The target is an MmcQ/YjbR family DNA-binding protein from Bacteroidales.

Target sequence: MVIFTESLNIEEVRDYCLAKPFVTEDMPFGDGYVTFRIAGKIFCCLPLARGRIVQLKWNPDEFDDVVETYSYVCQAWHWHKRHMIQFDFDESPIPDSVVQMLIDRSYQYVKGRLTKRQKAELGL

Starting minibinder sequence: GEEEEEEVEELVNELEDEISELLFASRVEITRKMALNPGKARRALARLDRIRDRLTGRDVAKLKAAKAALQKLLAEVEAIQ

Predicted structure:
């Protein structure tokens, strides 16, 4: 049996993130680890050196729901439990619409946590 | 008043987000065997202590969880060194 890695690839995830308003890209941890931010706050990371993984900042109050709903979603790899999720394209196929929805929810969560001043500066 | 409550809420959110990014960044730095700087974690703990008296109910719980996570990070950094 061939292991399928999904229809969206990491480059398409990158493009999807960059198409969102006010998003910037940087590599604060060196080559092979890309971060996407809105107003300086991380919402998505691509640890390219480790594989085909997407890491998304997440509302901790919604963590149990998302991991119960999607078997391929789990806690991201850090000590601040419930605050970041991840999925791995090499682990299972993931529908394009689910990938985009997860990225959208992450982006909206971080955007909603911006201060009044930050929102005003962006025209929000 | 309402303005003070909004100021504290924004302060709590900003500190929580700062700590979350610090925890995430430190984990990546450990994994990639980059130079570690425990000073950032210690300063974040000090800031949590200074703001503690301005916190209410749910904000206390949020920052208690963040503090516990920073303490675990420091323990792991010390174990590596």
């Amino acid at each position: 049996m061939v292991i399928f890695t999904e229809s969206l690839n990491i480059e398409e995830v990158r493009d999807y993130c960059l198409a969102k308003p006010f998003v910037t890209e940087d590599m604060p941890f060196g080559d092979g680890y890309v971060t996407f931010r809105i107003a300086g706050k991380i919402f998505c990371c691509l640890p390219l050196a480790r594989g085909r993984i997407v890491q998304l900042k997440w509302n901790p109050d919604e963590f149990d729901d998302v991991v119960e709903t999607y078997s391929y979603v789990c806690q991201a790899w850090h000590w601040h439990k419930r605050h970041m999720i991840q999925f791995d394209f090499d682990e299972s196929p993931i529908p394009d619409s689910v990938v985009q929805m997860l990225i959208d929810r992450s982006y909206q969560y971080v955007k909603g946590r911006l201060t009044k001043r930050q929102k005003a500066e962006l025209g929000l | 008043g309402e303005e003070e409550e909004e100021e504290v809420e924004e302060l709590v959110n900003e500190l929580e987000d700062e700590i979350s990014e610090l925890l995430f960044a430190s984990r990546v730095e450990i994994t990639r065997k980059m130079a570690l700087n425990p000073g950032k974690a210690r300063r974040a703990l000090a800031r949590l202590d200074r703001i503690r008296d301005r916190l209410t109910g749910r904000d206390v719980a949020k920052l208690k969880a963040a503090k516990a996570a920073l303490q675990k990070l420091l323990a792991e950094v010390e174990a590596i060194q």

All structures and binding changes described here are computed predictions, not measurements.

## Positions 10, 27, 28 and 31

The first variant changes binder glutamate 10 to tyrosine, arginine 27 to threonine, valine 28 to tryptophan and threonine 31 to tyrosine. Predicted affinity is much lower. In the template, here the starting design, Glu10 hydrogen-bonds to the backbone of target Lys116, Arg27 lies against target Trp77, His78 and Trp79, and Val28 meets target Phe29 and Tyr33. The variant cannot be placed reliably, and no single edit can be blamed.

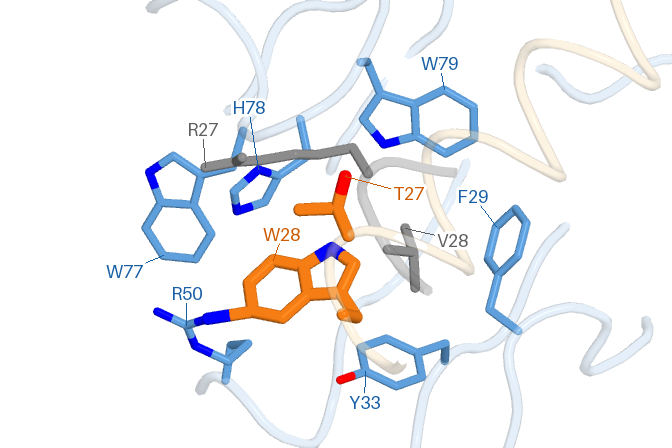
Valine 28 to tryptophan and arginine 27 to threonine near target Phe29, Tyr33 and Trp77 to Trp79, with old side chains gray, new ones orange and target residues blue. Each close-up shows one of several predicted models, with close polar atoms joined by dashes; the discussion ignores those that don't recur across predictions.

## Positions 24, 31, 41 and 59

Phenylalanine 24 to proline, threonine 31 to serine, alanine 41 to methionine and aspartate 59 to leucine together make the modelled interaction far weaker. Phe24 normally nestles among target Phe29, Tyr33, Cys45, His78 and Met84, while the other positions contribute little or no contact. Proline removes that ring and tends to break helices, making it the likeliest, though unproven, cause.

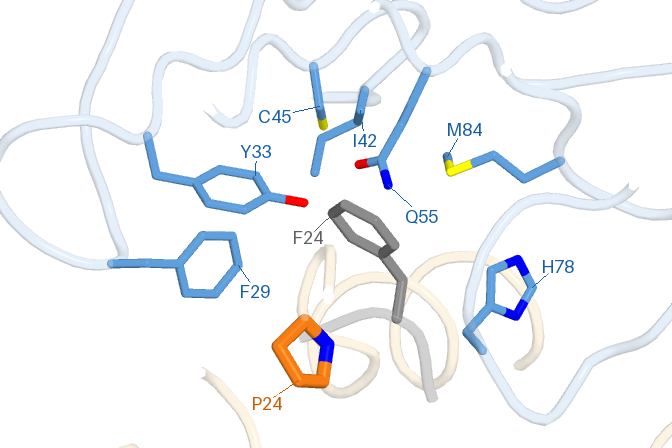
Phenylalanine 24 to proline, overlaid on the template's pose, near target Phe29, Tyr33 and His78.

## Positions 10 and 66

Combining glutamate 10 to histidine with alanine 66 to aspartate is predicted to be damaging. Glu10 sits against target Thr115 and Lys116, whereas Ala66 only grazes target His80. The new binding arrangement is uncertain; losing an acid near lysine or introducing one into the third helix could each be responsible.

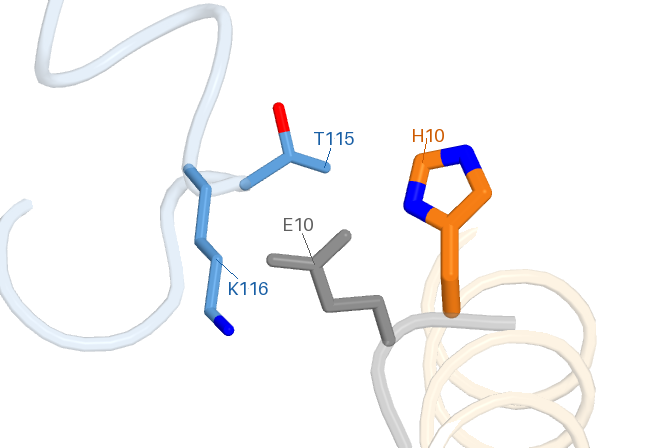
Glutamate 10 to histidine beside target Thr115 and Lys116.

## Tyrosine at position 24

Editing phenylalanine 24 to tyrosine leaves predicted affinity about the same. The ring stays against target Phe29, Tyr33 and His78, trading Cys45 and Met84 for Trp79 and a hydrogen bond to Gln55. Binder Glu21 gains contact with target Phe29, but Leu23, Val28 and Met34 lose contacts. Gains and losses appear to cancel, and the template keeps phenylalanine.

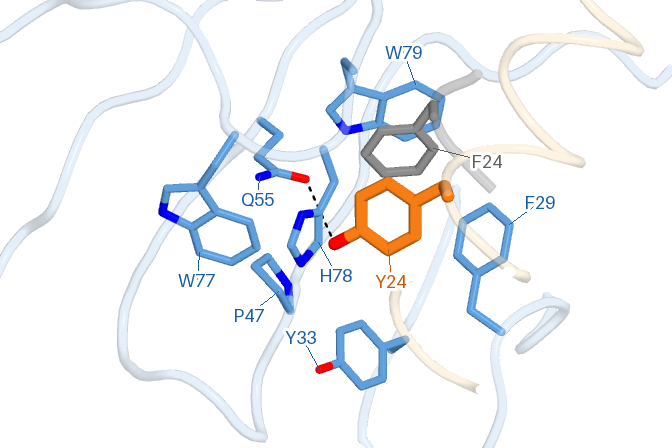
Phenylalanine 24 to tyrosine among target Phe29, Tyr33, Gln55, His78 and Trp79.

## Position 73

The edit of leucine 73 to valine is predicted to be tolerated, with no clear change. Leu73, in the third helix, touches target Trp79, which the shorter valine no longer steadily reaches. That contact therefore seems dispensable, although the edit is not adopted.

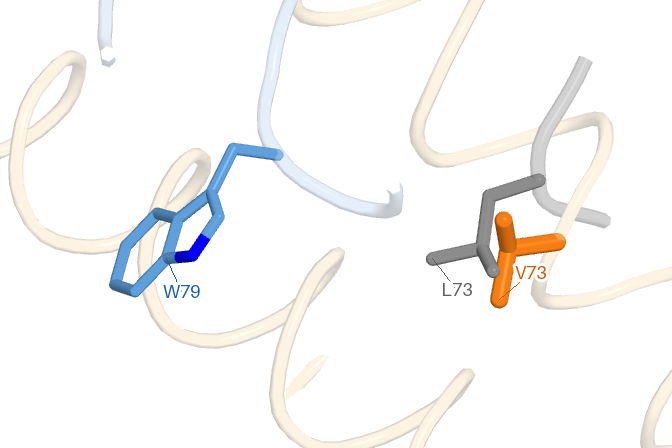
Leucine 73 to valine near target Trp79.

## Isoleucine at position 24

Changing phenylalanine 24 to isoleucine sharply lowers predicted affinity, and no dependable complex emerges. Isoleucine is hydrophobic, but its branched side chain lacks the reach and flat face that phenylalanine presents to target Phe29, Tyr33 and His78. Hydrophobicity alone appears insufficient here.

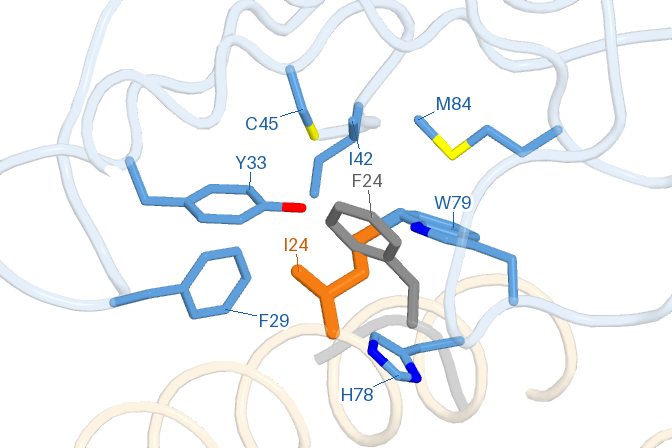
Isoleucine replacing phenylalanine 24, near target Phe29, Tyr33, Cys45 and His78.

## Asparagine at position 24

With phenylalanine 24 edited to asparagine, the modelled interaction gets weaker. The binder's placement becomes doubtful, but a small polar amide would probably cover this largely aromatic patch poorly. The tolerated tyrosine suggests that a polar group is acceptable when a ring carries it.

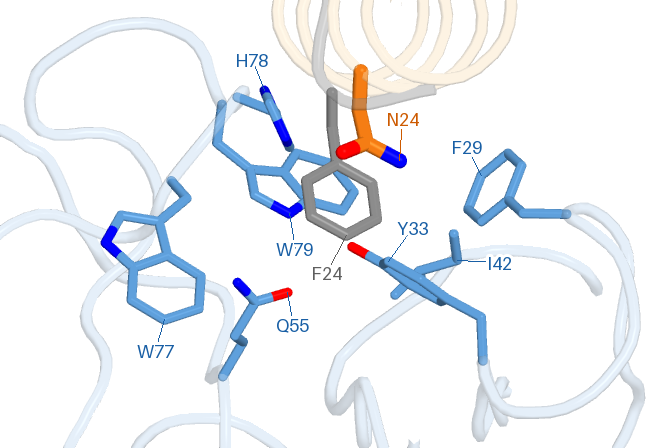
Phenylalanine 24 to asparagine near target Phe29, Tyr33, Gln55 and His78.

## Positions 10 and 32

Glutamate 10 to arginine, paired with arginine 32 to glutamate, is predicted to be severely damaging. In the template, Glu10 and Arg32 hydrogen-bond to the backbone of target Lys116 and Asp31, respectively. Both reversals could bring like charges together, arginine near lysine and glutamate near aspartate, though no trustworthy structure confirms this.

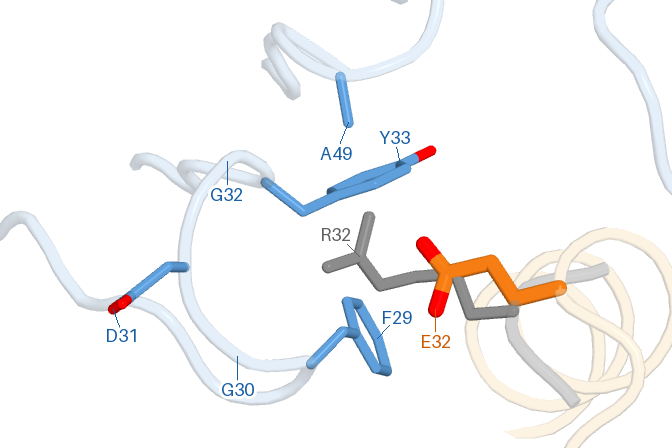
Arginine 32 to glutamate, superposed on the template's pose, beside target Phe29 to Tyr33.

## Position 23

Predicted affinity is far lower when leucine 23 is changed to serine. Leu23 rests against target His80, and the variant has no well-defined binding mode. Serine offers less nonpolar surface and is a poorer helix former, so both packing and the helix carrying Phe24 may suffer.

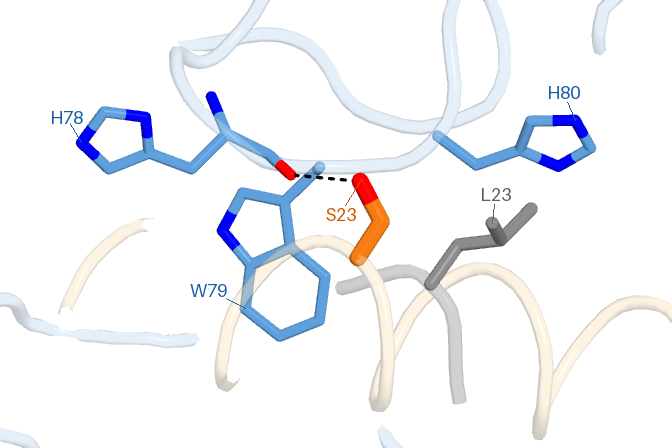
Leucine 23 to serine beside target His78, Trp79 and His80.

## Aspartate at position 24

The edit of phenylalanine 24 to aspartate greatly weakens the modelled interaction. Without a reliable structure, the explanation is an inference: the aromatic packing disappears, and a carboxylate would be costly to bury among target Tyr33, Cys45 and Met84.

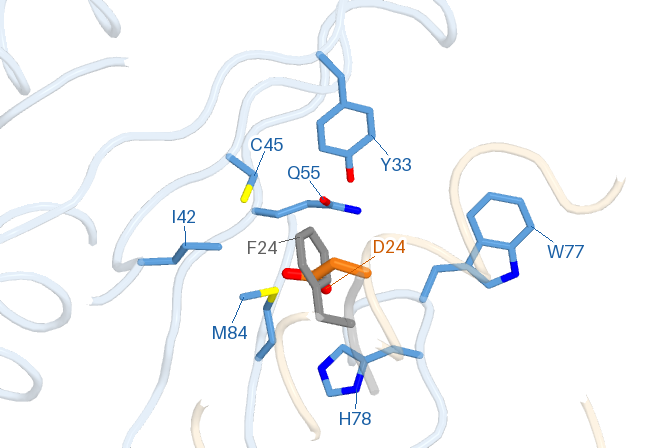
Phenylalanine 24 to aspartate, placed on the template's pose, near target Tyr33, Cys45, His78 and Met84.

## Positions 29 and 76

Together, glutamate 29 to phenylalanine and glutamate 76 to leucine give much lower predicted affinity. Binder Glu29 originally touches target Phe29, and Glu76 touches target Trp79. Hydrophobic replacements might seem suited to those rings, yet the complex becomes uncertain, and the original contacts do not explain why.

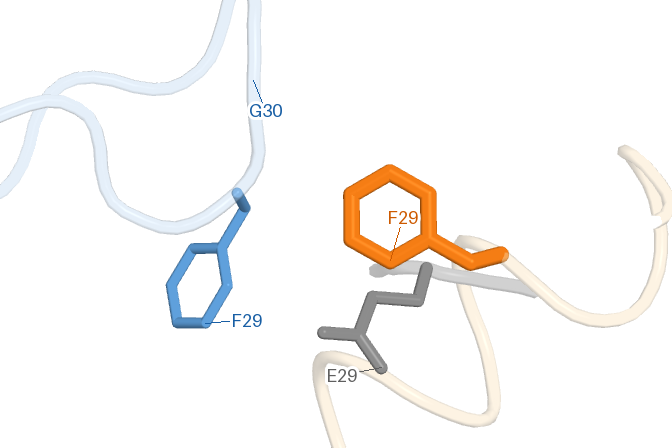
Glutamate 29 to phenylalanine beside target Phe29 and Gly30.

## Position 20

Changing serine 20 to aspartate is predicted to be advantageous. Ser20 hydrogen-bonds to target Lys57 and touches His80; Asp20 forms a salt bridge with Lys57 and hydrogen-bonds to target His80 and His83. A carboxylate suits this cluster of positive charge and hydrogen-bond donors, apparently outweighing the lost contacts of binder Val28 and Met34 with target Phe29. This variant becomes the template.

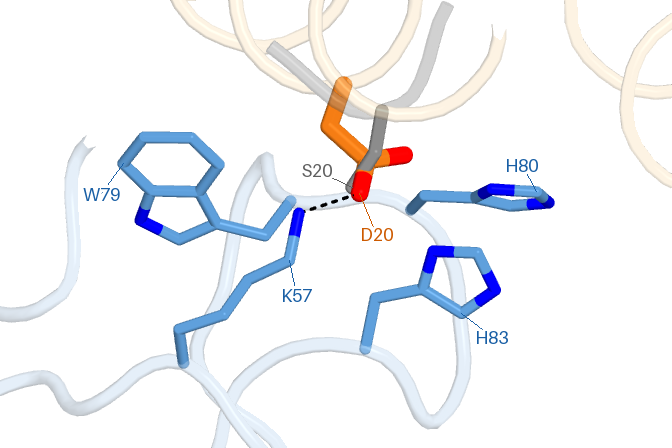
Serine 20 to aspartate among target Lys57, Trp79, His80 and His83.

## Position 62

With lysine 62 changed to arginine, the modelled interaction gets stronger. Both side chains place a positive charge near target Arg113, so the contacts do not account for the gain. Arg62 joins Asp20 in the template.

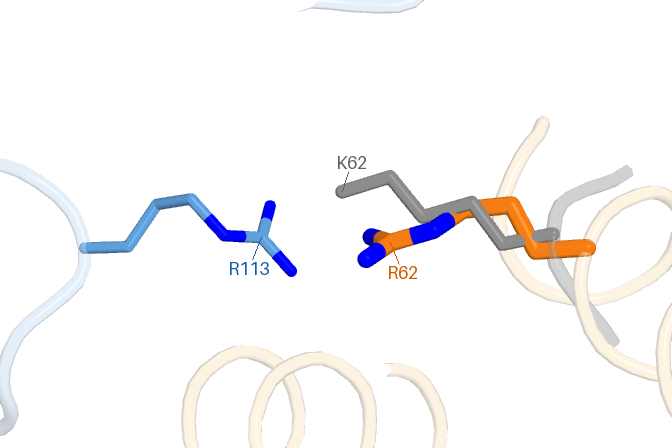
Lysine 62 to arginine near target Arg113.

## Positions 6 and 65

Predicted affinity is higher after editing glutamate 6 to glutamine and alanine 65 to glutamate. Position 6 gives up its salt bridge to target Lys116, while position 65 goes from brushing target His80 to making a backbone hydrogen bond with it. The salt bridge thus seems nonessential, but neither edit can be credited alone. Both are carried forward.

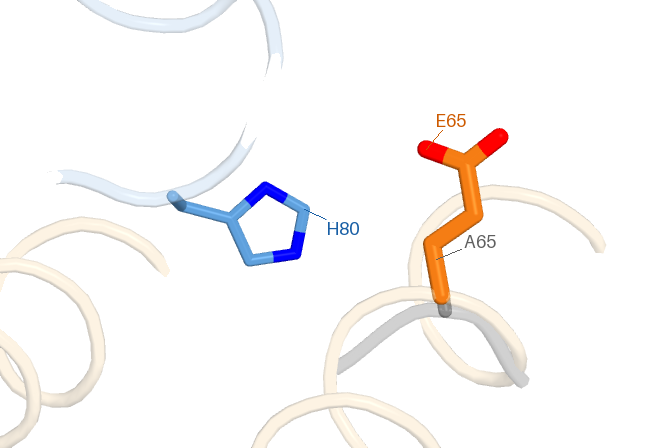
Alanine 65 to glutamate beside target His80.

## Position 42

The edit of arginine 42 to lysine is predicted to be strongly damaging. Neither residue, in the binder's second helix, makes lasting contact with the target, and the charge is unchanged. The interface offers no explanation, and the template retains arginine.

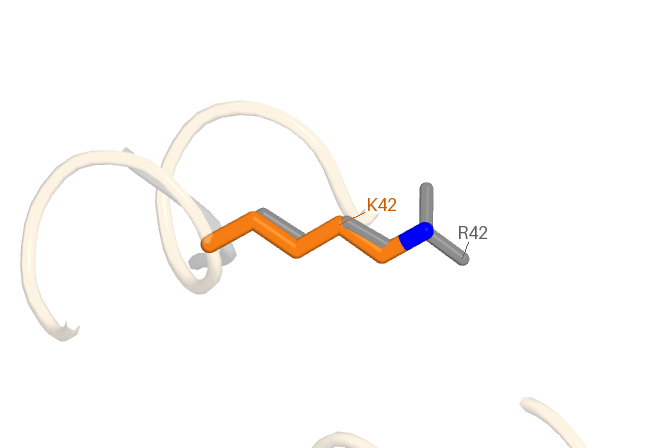
Arginine 42 to lysine, with no target residue close enough to show.

## Positions 26, 50, 72 and 78

Serine 26 to valine, arginine 50 to alanine, lysine 72 to glutamate and glutamate 78 to lysine jointly raise predicted affinity. None of these positions consistently touches the target, before or after. Elsewhere, binder Arg58 replaces Arg62 near target Arg113, Asp20 loses contact with target Trp79, and Arg32 loses its bond to target Asp31. The benefit is presumably indirect, perhaps through helix packing or a less positive binder. All the edits are kept.

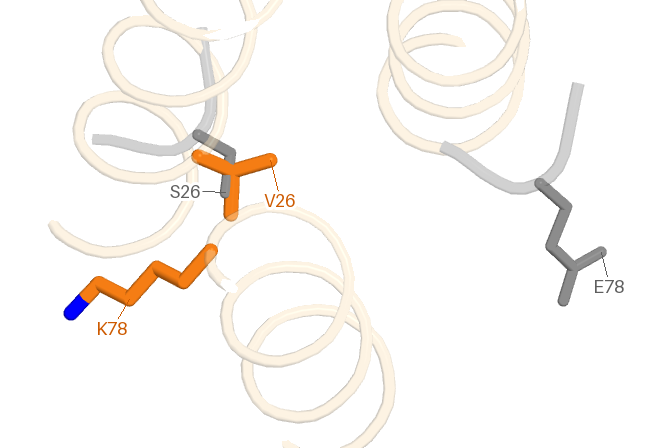
Serine 26 to valine and glutamate 78 to lysine, with no target residue near enough to draw.

## The final design and the target's preferences

This last variant is the best overall, with a confidently modelled interface and much higher predicted affinity than the start. It carries Gln6, Asp20, Val26, Ala50, Arg62, Glu65, Glu72 and Lys78.

Final sequence: GEEEEQEVEELVNELEDEIDELLFAVRVEITRKMALNPGKARRALARLDAIRDRLTGRDVARLKEAKAALQELLAEVKAIQ

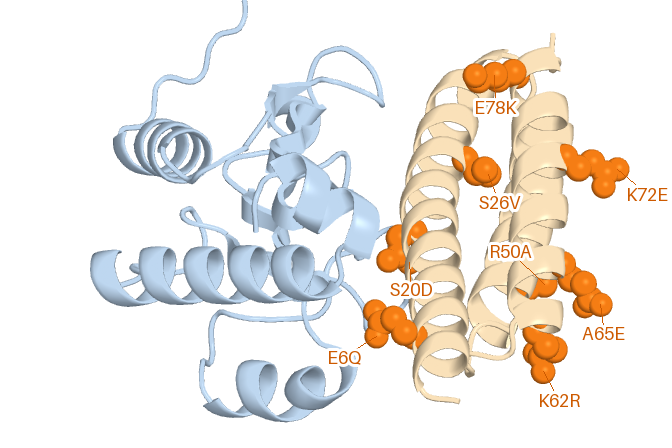
The final complex, with the target pale blue, the binder pale orange and side chains that differ from the start as orange spheres.

The predictions favor a first helix that presents an acidic stretch followed by a hydrophobic one. Binder Glu14, Glu16, Asp17, Asp20 and Glu21 form salt bridges across target Arg37, Lys41, Lys57 and Arg113, although only Asp20 is tested directly. Further along, position 24 needs an aromatic ring, phenylalanine or tyrosine, against target Phe29, Tyr33 and His78. Leu23 covers target His80, and Ala25, Arg27 and Val28 border the aromatic patch. Binder Asp53 and Leu55 add contacts with target Lys81 and His80.

The predictions argue against non-aromatic residues at position 24, serine at 23 and, for unexplained reasons, lysine at 42. Glu10 is also worth preserving, since every variant replacing it has lower predicted affinity, though always alongside other edits.